# Substitutions in a nanobody against NolR

This site on the putative nodulation protein NolR poses a mixed chemical problem. An acidic loop, a helix bearing both leucines and basic side chains, and strands and loops with exposed backbone all lie within one footprint. A binder, here a nanobody (VHH), has to cover the nonpolar patches while satisfying the polar groups it takes away from water.

Target sequence: MANPVRLKILSIISNEEIRVSELGERLEISQSALSQHLSILREGGLVVTRREAQSIFYSTGHPGVLKLLRSLKDIYAVPMSE

Starting nanobody: QVQLVESGGGLVQAGGSLRLSCAASGFTFSGKNVYWYRQAPGKEREWVAAINEELRTSRYADSVKGRFTISRDNAKNTVYLQMNSLKPEDTAVYYCNVKDWTPSNRPYPYWGQGTQVTVSA

Backbone model:
Amino acid sequence: MANPVRLKILSIISNEEIRVSELGERLEISQSALSQHLSILREGGLVVTRREAQSIFYSTGHPGVLKLLRSLKDIYAVPMSE
Amino acid sequence: QVQLVESGGGLVQAGGSLRLSCAASGFTFSGKNVYWYRQAPGKEREWVAAINEELRTSRYADSVKGRFTISRDNAKNTVYLQMNSLKPEDTAVYYCNVKDWTPSNRPYPYWGQGTQVTVSA
Repeated sequence: MANPVRLKILSIISNEEIRVSELGERLEISQSALSQHLSILREGGLVVTRREAQSIFYSTGHPGVLKLLRSLKDIYAVPMSE
Repeated sequence: QVQLVESGGGLVQAGGSLRLSCAASGFTFSGKNVYWYRQAPGKEREWVAAINEELRTSRYADSVKGRFTISRDNAKNTVYLQMNSLKPEDTAVYYCNVKDWTPSNRPYPYWGQGTQVTVSA
């Protein structure tokens, strides 16, 4: 979980559910780069996926992720979910 | 057994209000992310709102922002969705969902059976 992009992904999906295509647009990274990051998060058991028709959605509520994000927010006094 | 039961749906005129409830048994909502989804006939199930106790945030889909409010009452083990200024486009079955994890670190989301909301013109 030390990668800045994966932290940003977790920050976004801890507060909403988002379609993969929209997540890539919001992060301004390629779909292939996003797919690699998401694969790492899925293998780590940190995210929930939901398939609806041809779309894949991501969310999280992992207790460790939420505590980490809360701790980072408290330490830096900067919203991680922006 | 974990069980989520939605209630409070019904028929309401456009511009009206409804308050949905999601009561949990077999676990507690405390410390968990809870979501509301909806599914209109012939459409994909879509996310509507989420409440995050750890981060103390609530978020809404653009289509309902400013009209819907999600809240939780941990003492009653219940999550609510207050729906104001209802439109015919809000007609759907509404589901609550909780994002949980097994002790072996595997995601295990739970769904309720849904409650019907019908908004007449």

All structures and binding effects here come from computation, not measurement. Residues are numbered sequentially along each chain, not by an antibody scheme. Each trial is made from and compared with the reference, the best design so far, and its substitutions carry forward only if it becomes the new reference.

## Trial 1: R56Y

As a result of R56Y, predicted affinity holds. In CDR2, arginine sits near the like charge of target R70, whereas tyrosine rests against that residue. Trading the apparent repulsion for an aromatic contact brings no clear gain, so the starting design remains the reference.

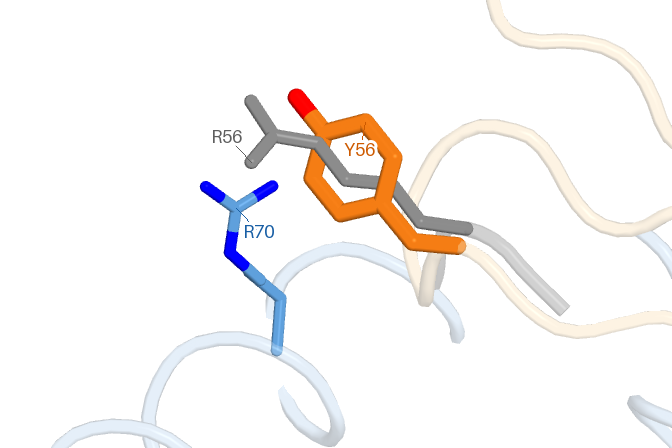
R56Y beside target R70, with the old side chain gray, the new one orange and target residues blue. Dashes in these pictures mark polar contacts in a single prediction; some don't hold up in repeat predictions, and the text doesn't count them.

## Trial 2: N105E

What N105E does is reduce predicted binding. The CDR3 asparagine hydrogen-bonds to target H62 and the backbone of target G44, while glutamate cannot be placed reliably. Losing the amide's hydrogen-bond donor is a plausible cause.

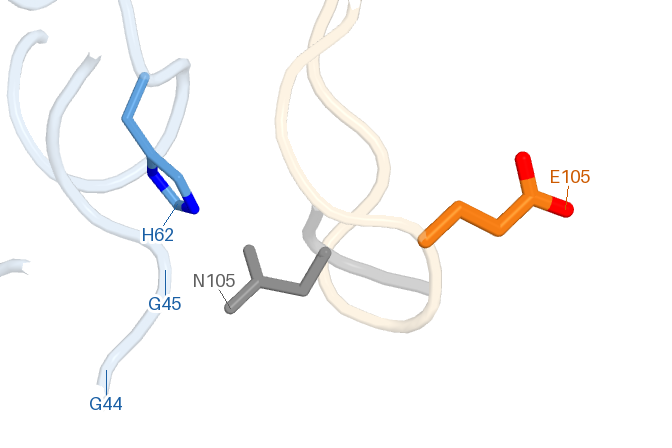
N105E laid onto the earlier design's pose, with target G44, G45 and H62.

## Trial 3: L55W

L55W is flagged as probably looser than the reference in the prediction. The CDR2 leucine lies against target L69 and R70. Tryptophan keeps L69, leaves R70 and reaches target S11, N15 and K73, while binder N52 gains a hydrogen bond to N15. The broader contact does not explain the loss.

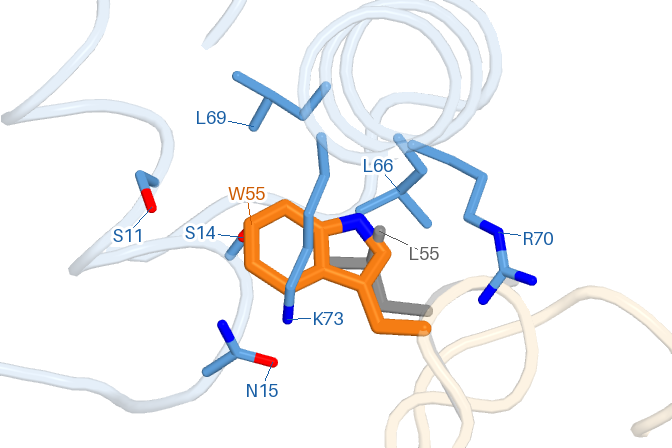
L55W among target S11, N15, L69, R70 and K73.

## Trial 4: A50H

Under A50H, interaction with the target is predicted to be strongly disfavoured. This CDR2 alanine only grazes target N15, and histidine has no dependable placement. There may be too little room for a ring.

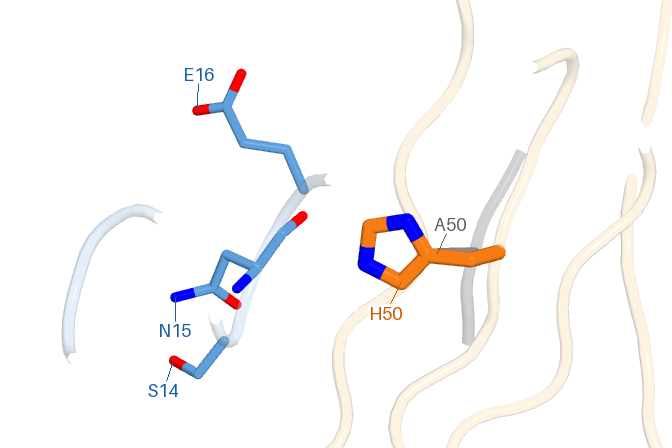
A50H near target S14, N15 and E16.

## Trial 5: P107V

Predicted binding, given P107V, rises, and this design becomes the reference. Both proline and valine meet target V48 from CDR3. Elsewhere, binder N52 gains a hydrogen bond to target N15, and binder W101 reaches target P63. Valine may preserve the nonpolar contact while letting the loop settle without proline's constraint.

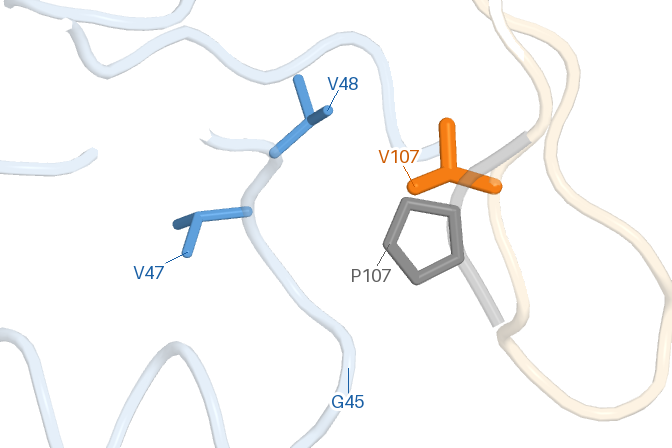
P107V with target G45, V47 and V48.

## Trial 6: W101S/N105L

As a result of W101S/N105L, computed affinity decreases sharply. In CDR3, W101 covers target V47, V48 and T60 through P63 and hydrogen-bonds to the target's G45 backbone, while N105 bonds to target G44 and H62. Neither replacement is placed with certainty. Serine lacks the broad ring and leucine the polar amide, but their costs cannot be separated.

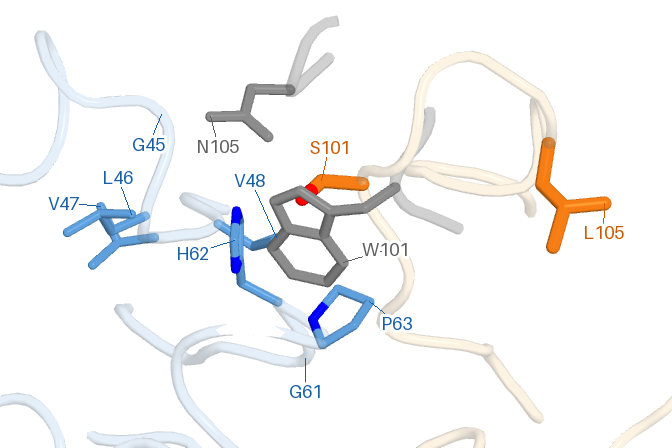
W101S/N105L with target G45 through V48 and G61 through P63.

## Trial 7: L55D

What L55D does is greatly reduce modelled binding. Leucine contacts target L69 and R70, and its backbone hydrogen-bonds to target K73. Aspartate engages only K73, forming a salt bridge. Binder E44 also gains a salt bridge, with target R19, but binder N52 loses its bond to the target's S14 backbone. The new charge pairs apparently cannot repay what is lost.

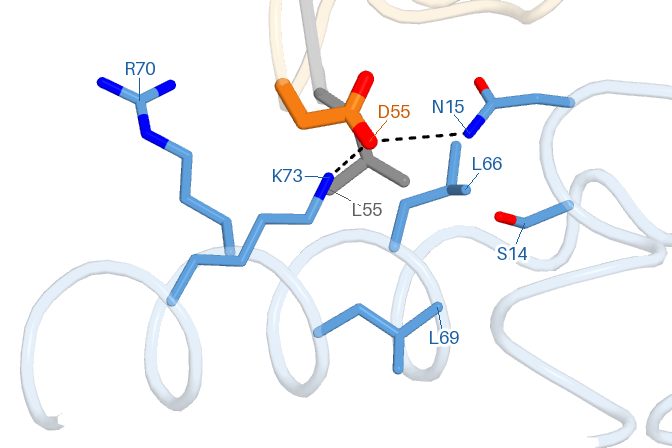
L55D with target S14, L69, R70 and K73.

## Trial 8: E54Y

The prediction flags E54Y as probably far looser than the reference. Both CDR2 residues touch target L66 and K67 and bond through their backbone to target R70, but tyrosine no longer packs against R70. Its bulk, or the loss of negative charge beside a basic helix, may be responsible.

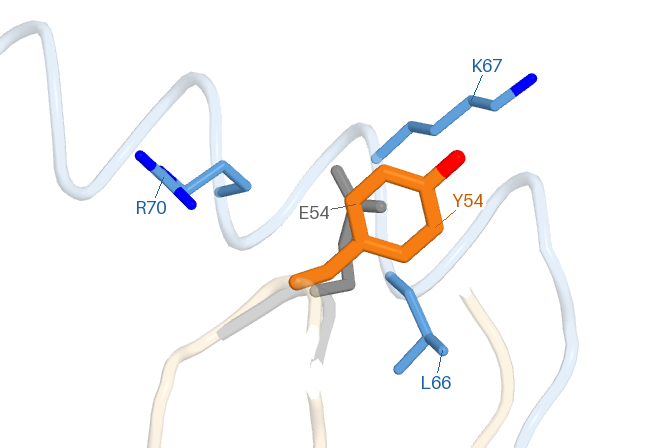
E54Y against target L66, K67 and R70.

## Trial 9: L55I

Under L55I, interaction is expected to be heavily disfavoured. Isoleucine keeps leucine's contacts with target L69, R70 and K73, so these do not explain the result. In the binder's framework, E44 loses target A53 and W111 loses target R50, suggesting that the change of shape shifts the whole nanobody.

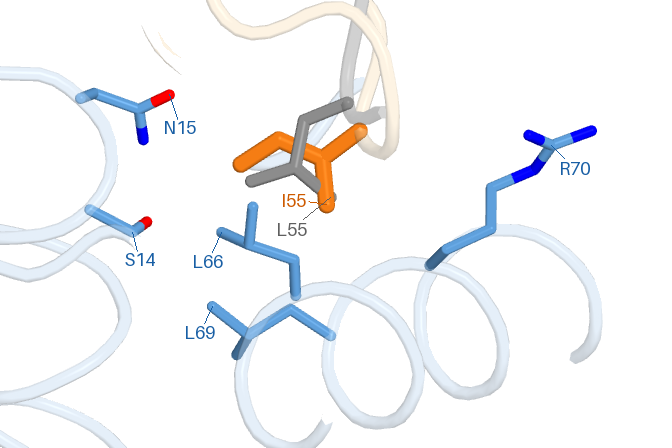
L55I beside target L66, L69 and R70.

## Trial 10: L55D/R56Y

Computed binding, given L55D/R56Y, drops steeply. The reference has L55 against the target helix and R56 near target R70, but where their replacements sit is uncertain. The single substitutions point to aspartate as the likelier cause, with tyrosine offering no rescue.

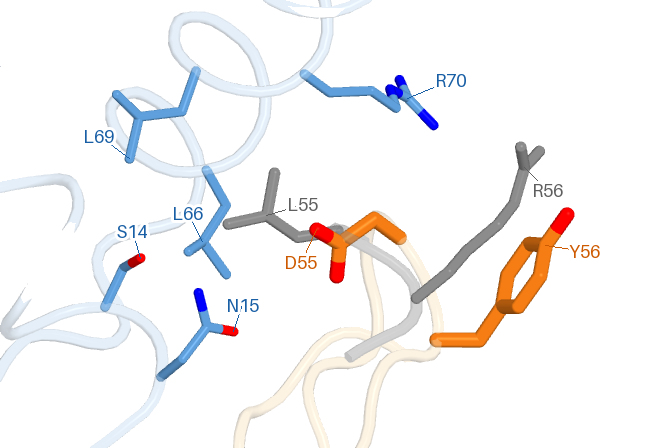
L55D/R56Y near target L66, L69 and R70.

## Trial 11: R56D

As a result of R56D, predicted affinity increases, and the reference now carries R56D/P107V. Aspartate makes no persistent target contact, but it removes a positive charge near target R70. Since neutral tyrosine brings no gain, the benefit probably involves longer-range attraction to the basic helix.

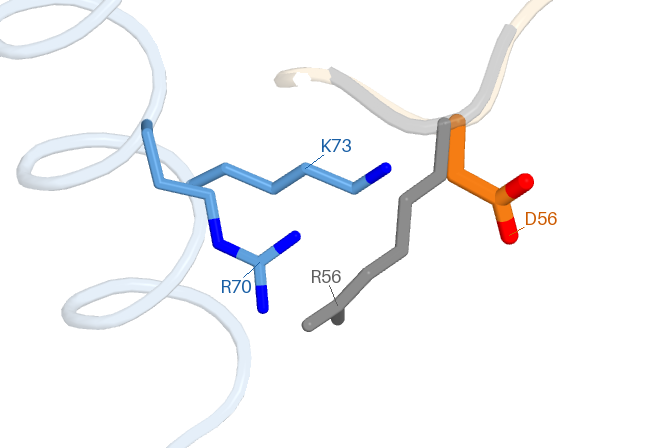
R56D with target R70 and K73.

## Trial 12: E54Y

What E54Y does on this reference is sharply reduce predicted binding again. Tyrosine keeps glutamate's contacts with target L66 and R70 and adds target K67. Binder E44 and R59 gain salt bridges to target R19 and E16 respectively, but R59 also nears target R26, and binder N52 loses its bond to target N15. Lost R70 packing therefore cannot account for both tyrosine results.

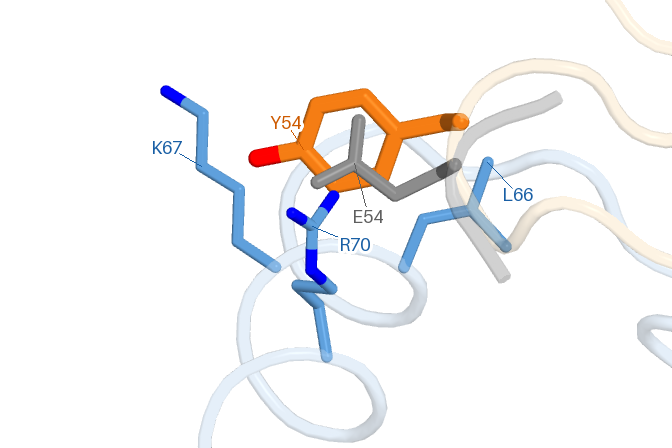
E54Y alongside target L66, K67 and R70.

## Trial 13: E54V/P109V

E54V/P109V is flagged as probably tighter in the prediction, and both substitutions join the reference. V54 retains the packing against target L66 and R70 and the backbone bond to R70. In CDR3, V109 brushes target V48, where proline has no lasting contact. Neither substitution can take sole credit, but position 54 evidently can do without a charge, which makes size the likelier problem with tyrosine.

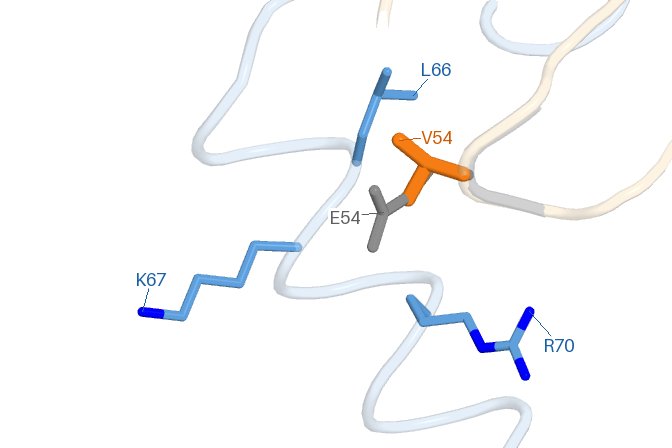
E54V with target L66, K67 and R70.

## Trial 14: L55V/R59K

Under L55V/R59K, modelled interaction is essentially unaffected, and the reference stays. Valine keeps the backbone bond to target K73 but gives up target L69 and R70. At CDR2 position 59, lysine lies against target N15 just as arginine does. Leucine's packing thus seems dispensable in this combination.

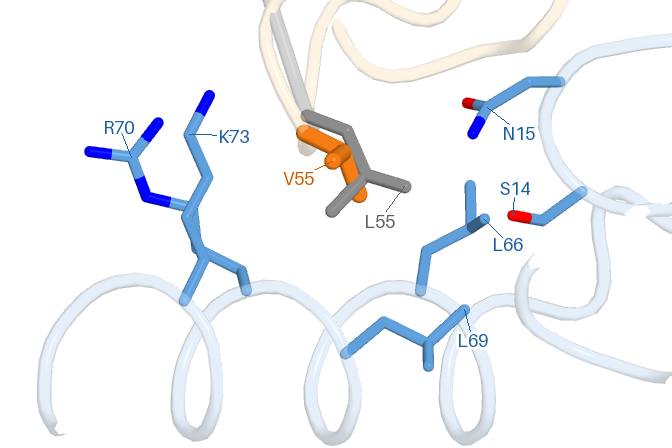
L55V near target L69, R70 and K73.

## Trial 15: D56Y/K99P

Expected binding, given D56Y/K99P, drops. Aspartate only skims target R70 and K73, whereas tyrosine packs and hydrogen-bonds with R70. In CDR3, proline loses most of lysine's contact with target V48. Target N15 gains packing from binder T57 but loses its bond to binder N52. Either the lost negative charge or the proline could be the cost.

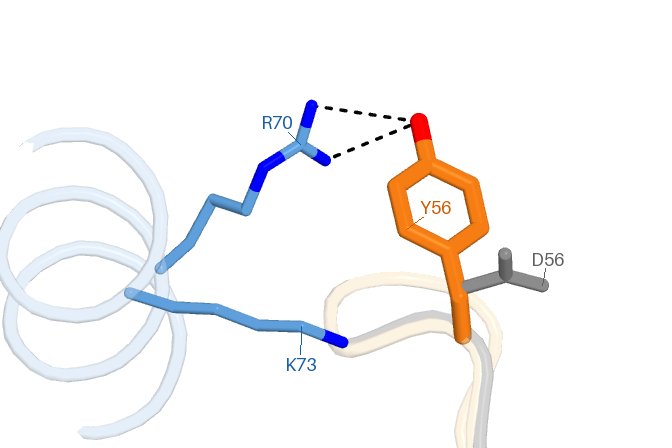
D56Y beside target R70 and K73.

## Trial 16: N52R/L55G

As a result of N52R/L55G, computed affinity holds, leaving the reference in place. Like asparagine, the CDR2 arginine hydrogen-bonds to target S14 and N15; it also packs against them, but approaches target R70. Glycine loses leucine's helix contacts, and binder V54 disengages too. Instead, binder E53 meets target L66, and binder E53 and D56 form salt bridges with R70. These exchanges appear to balance.

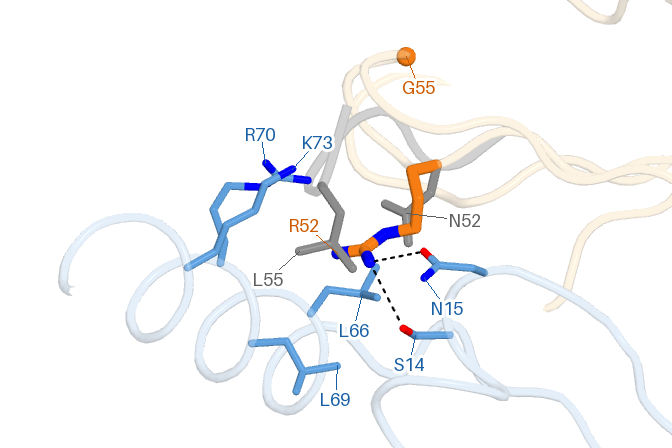
N52R/L55G among target S14, N15, L66, L69, R70 and K73.

## Trial 17: G31D/N33F

What G31D/N33F does is cut predicted binding severely. In CDR1, glycine's faint contact with target L66 disappears. Phenylalanine still meets target G61 but cannot make asparagine's hydrogen bonds to the target backbone at S14 and T60. Binder L55 gains target L66, while binder N52 loses its bond to target N15 and binder V54 its packing with target R70. Unsatisfied backbone groups are a plausible cause, though neither substitution is tested alone.

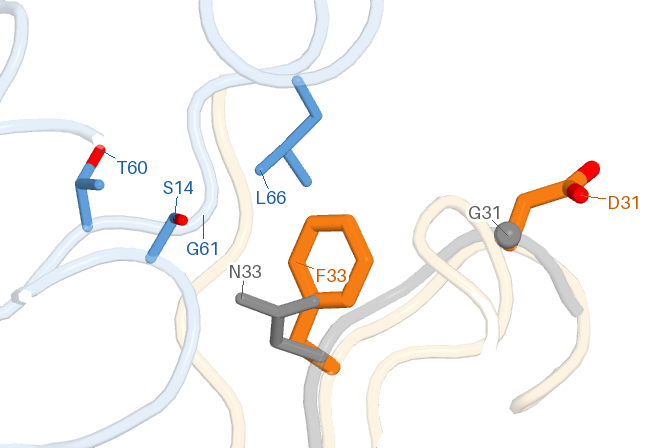
G31D/N33F with target S14, T60, G61 and L66.

## Trial 18: T57N/K99R

The prediction flags T57N/K99R as probably much looser than the reference. CDR2 position 57 keeps its hydrogen bond to target N15. Arginine trades lysine's packing against target V48 for a salt bridge to target E17 and a hydrogen bond to target S59. Binder R59 pairs with target E16 but nears target R26, and binder N52 and W111 lose target N15 and R50 respectively. The new polar contacts may come at the expense of overall fit, with each substitution's share unknown.

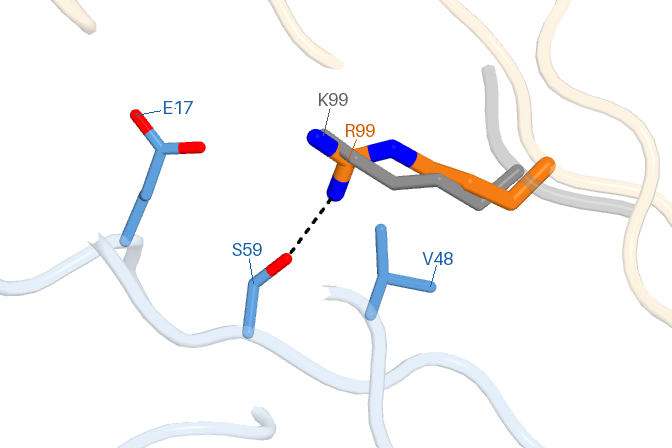
K99R with target E17, V48 and S59.

## Final design: E54V/R56D/P107V/P109V

The best design is the one from trial 13. It is predicted to bind far better than the starting nanobody, and its interface is modelled with confidence.

Final sequence: QVQLVESGGGLVQAGGSLRLSCAASGFTFSGKNVYWYRQAPGKEREWVAAINEVLDTSRYADSVKGRFTISRDNAKNTVYLQMNSLKPEDTAVYYCNVKDWTPSNRVYVYWGQGTQVTVSA

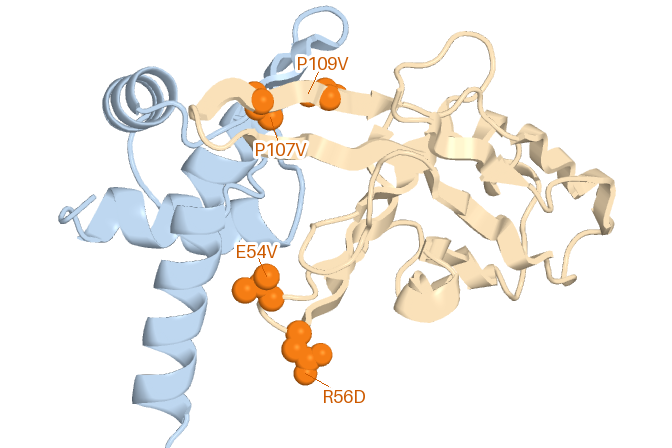
The final complex, with the target pale blue, the binder pale orange and the E54V/R56D/P107V/P109V side chains as orange spheres.

## What the predictions favour

The predictions favour a broad aromatic at binder position 101, with V107 and the aliphatic stem of K99 joining it around target V48. They favour small hydrogen-bonding side chains at binder N33, N52, T57 and N105, which serve the target's backbone, N15 and H62. Binder Y35 and the framework residues Y37, E44, R45, W47 and W111 complete the interface along the acidic loop and strands, though none is varied.

Facing the target's basic helix, the preferred binder combination is a compact valine at 54, leucine at 55 and an acid at 56. Position 55 depends on context: tryptophan, aspartate and isoleucine each lower predicted binding, while valine and glycine are tolerated in later paired substitutions.

The predictions argue against rings at binder positions 50 and 54, glutamate at 105, and the tested pairs that replace N33, K99 or W101. They also give little reason to chase an extra salt bridge when it displaces existing packing and hydrogen bonds.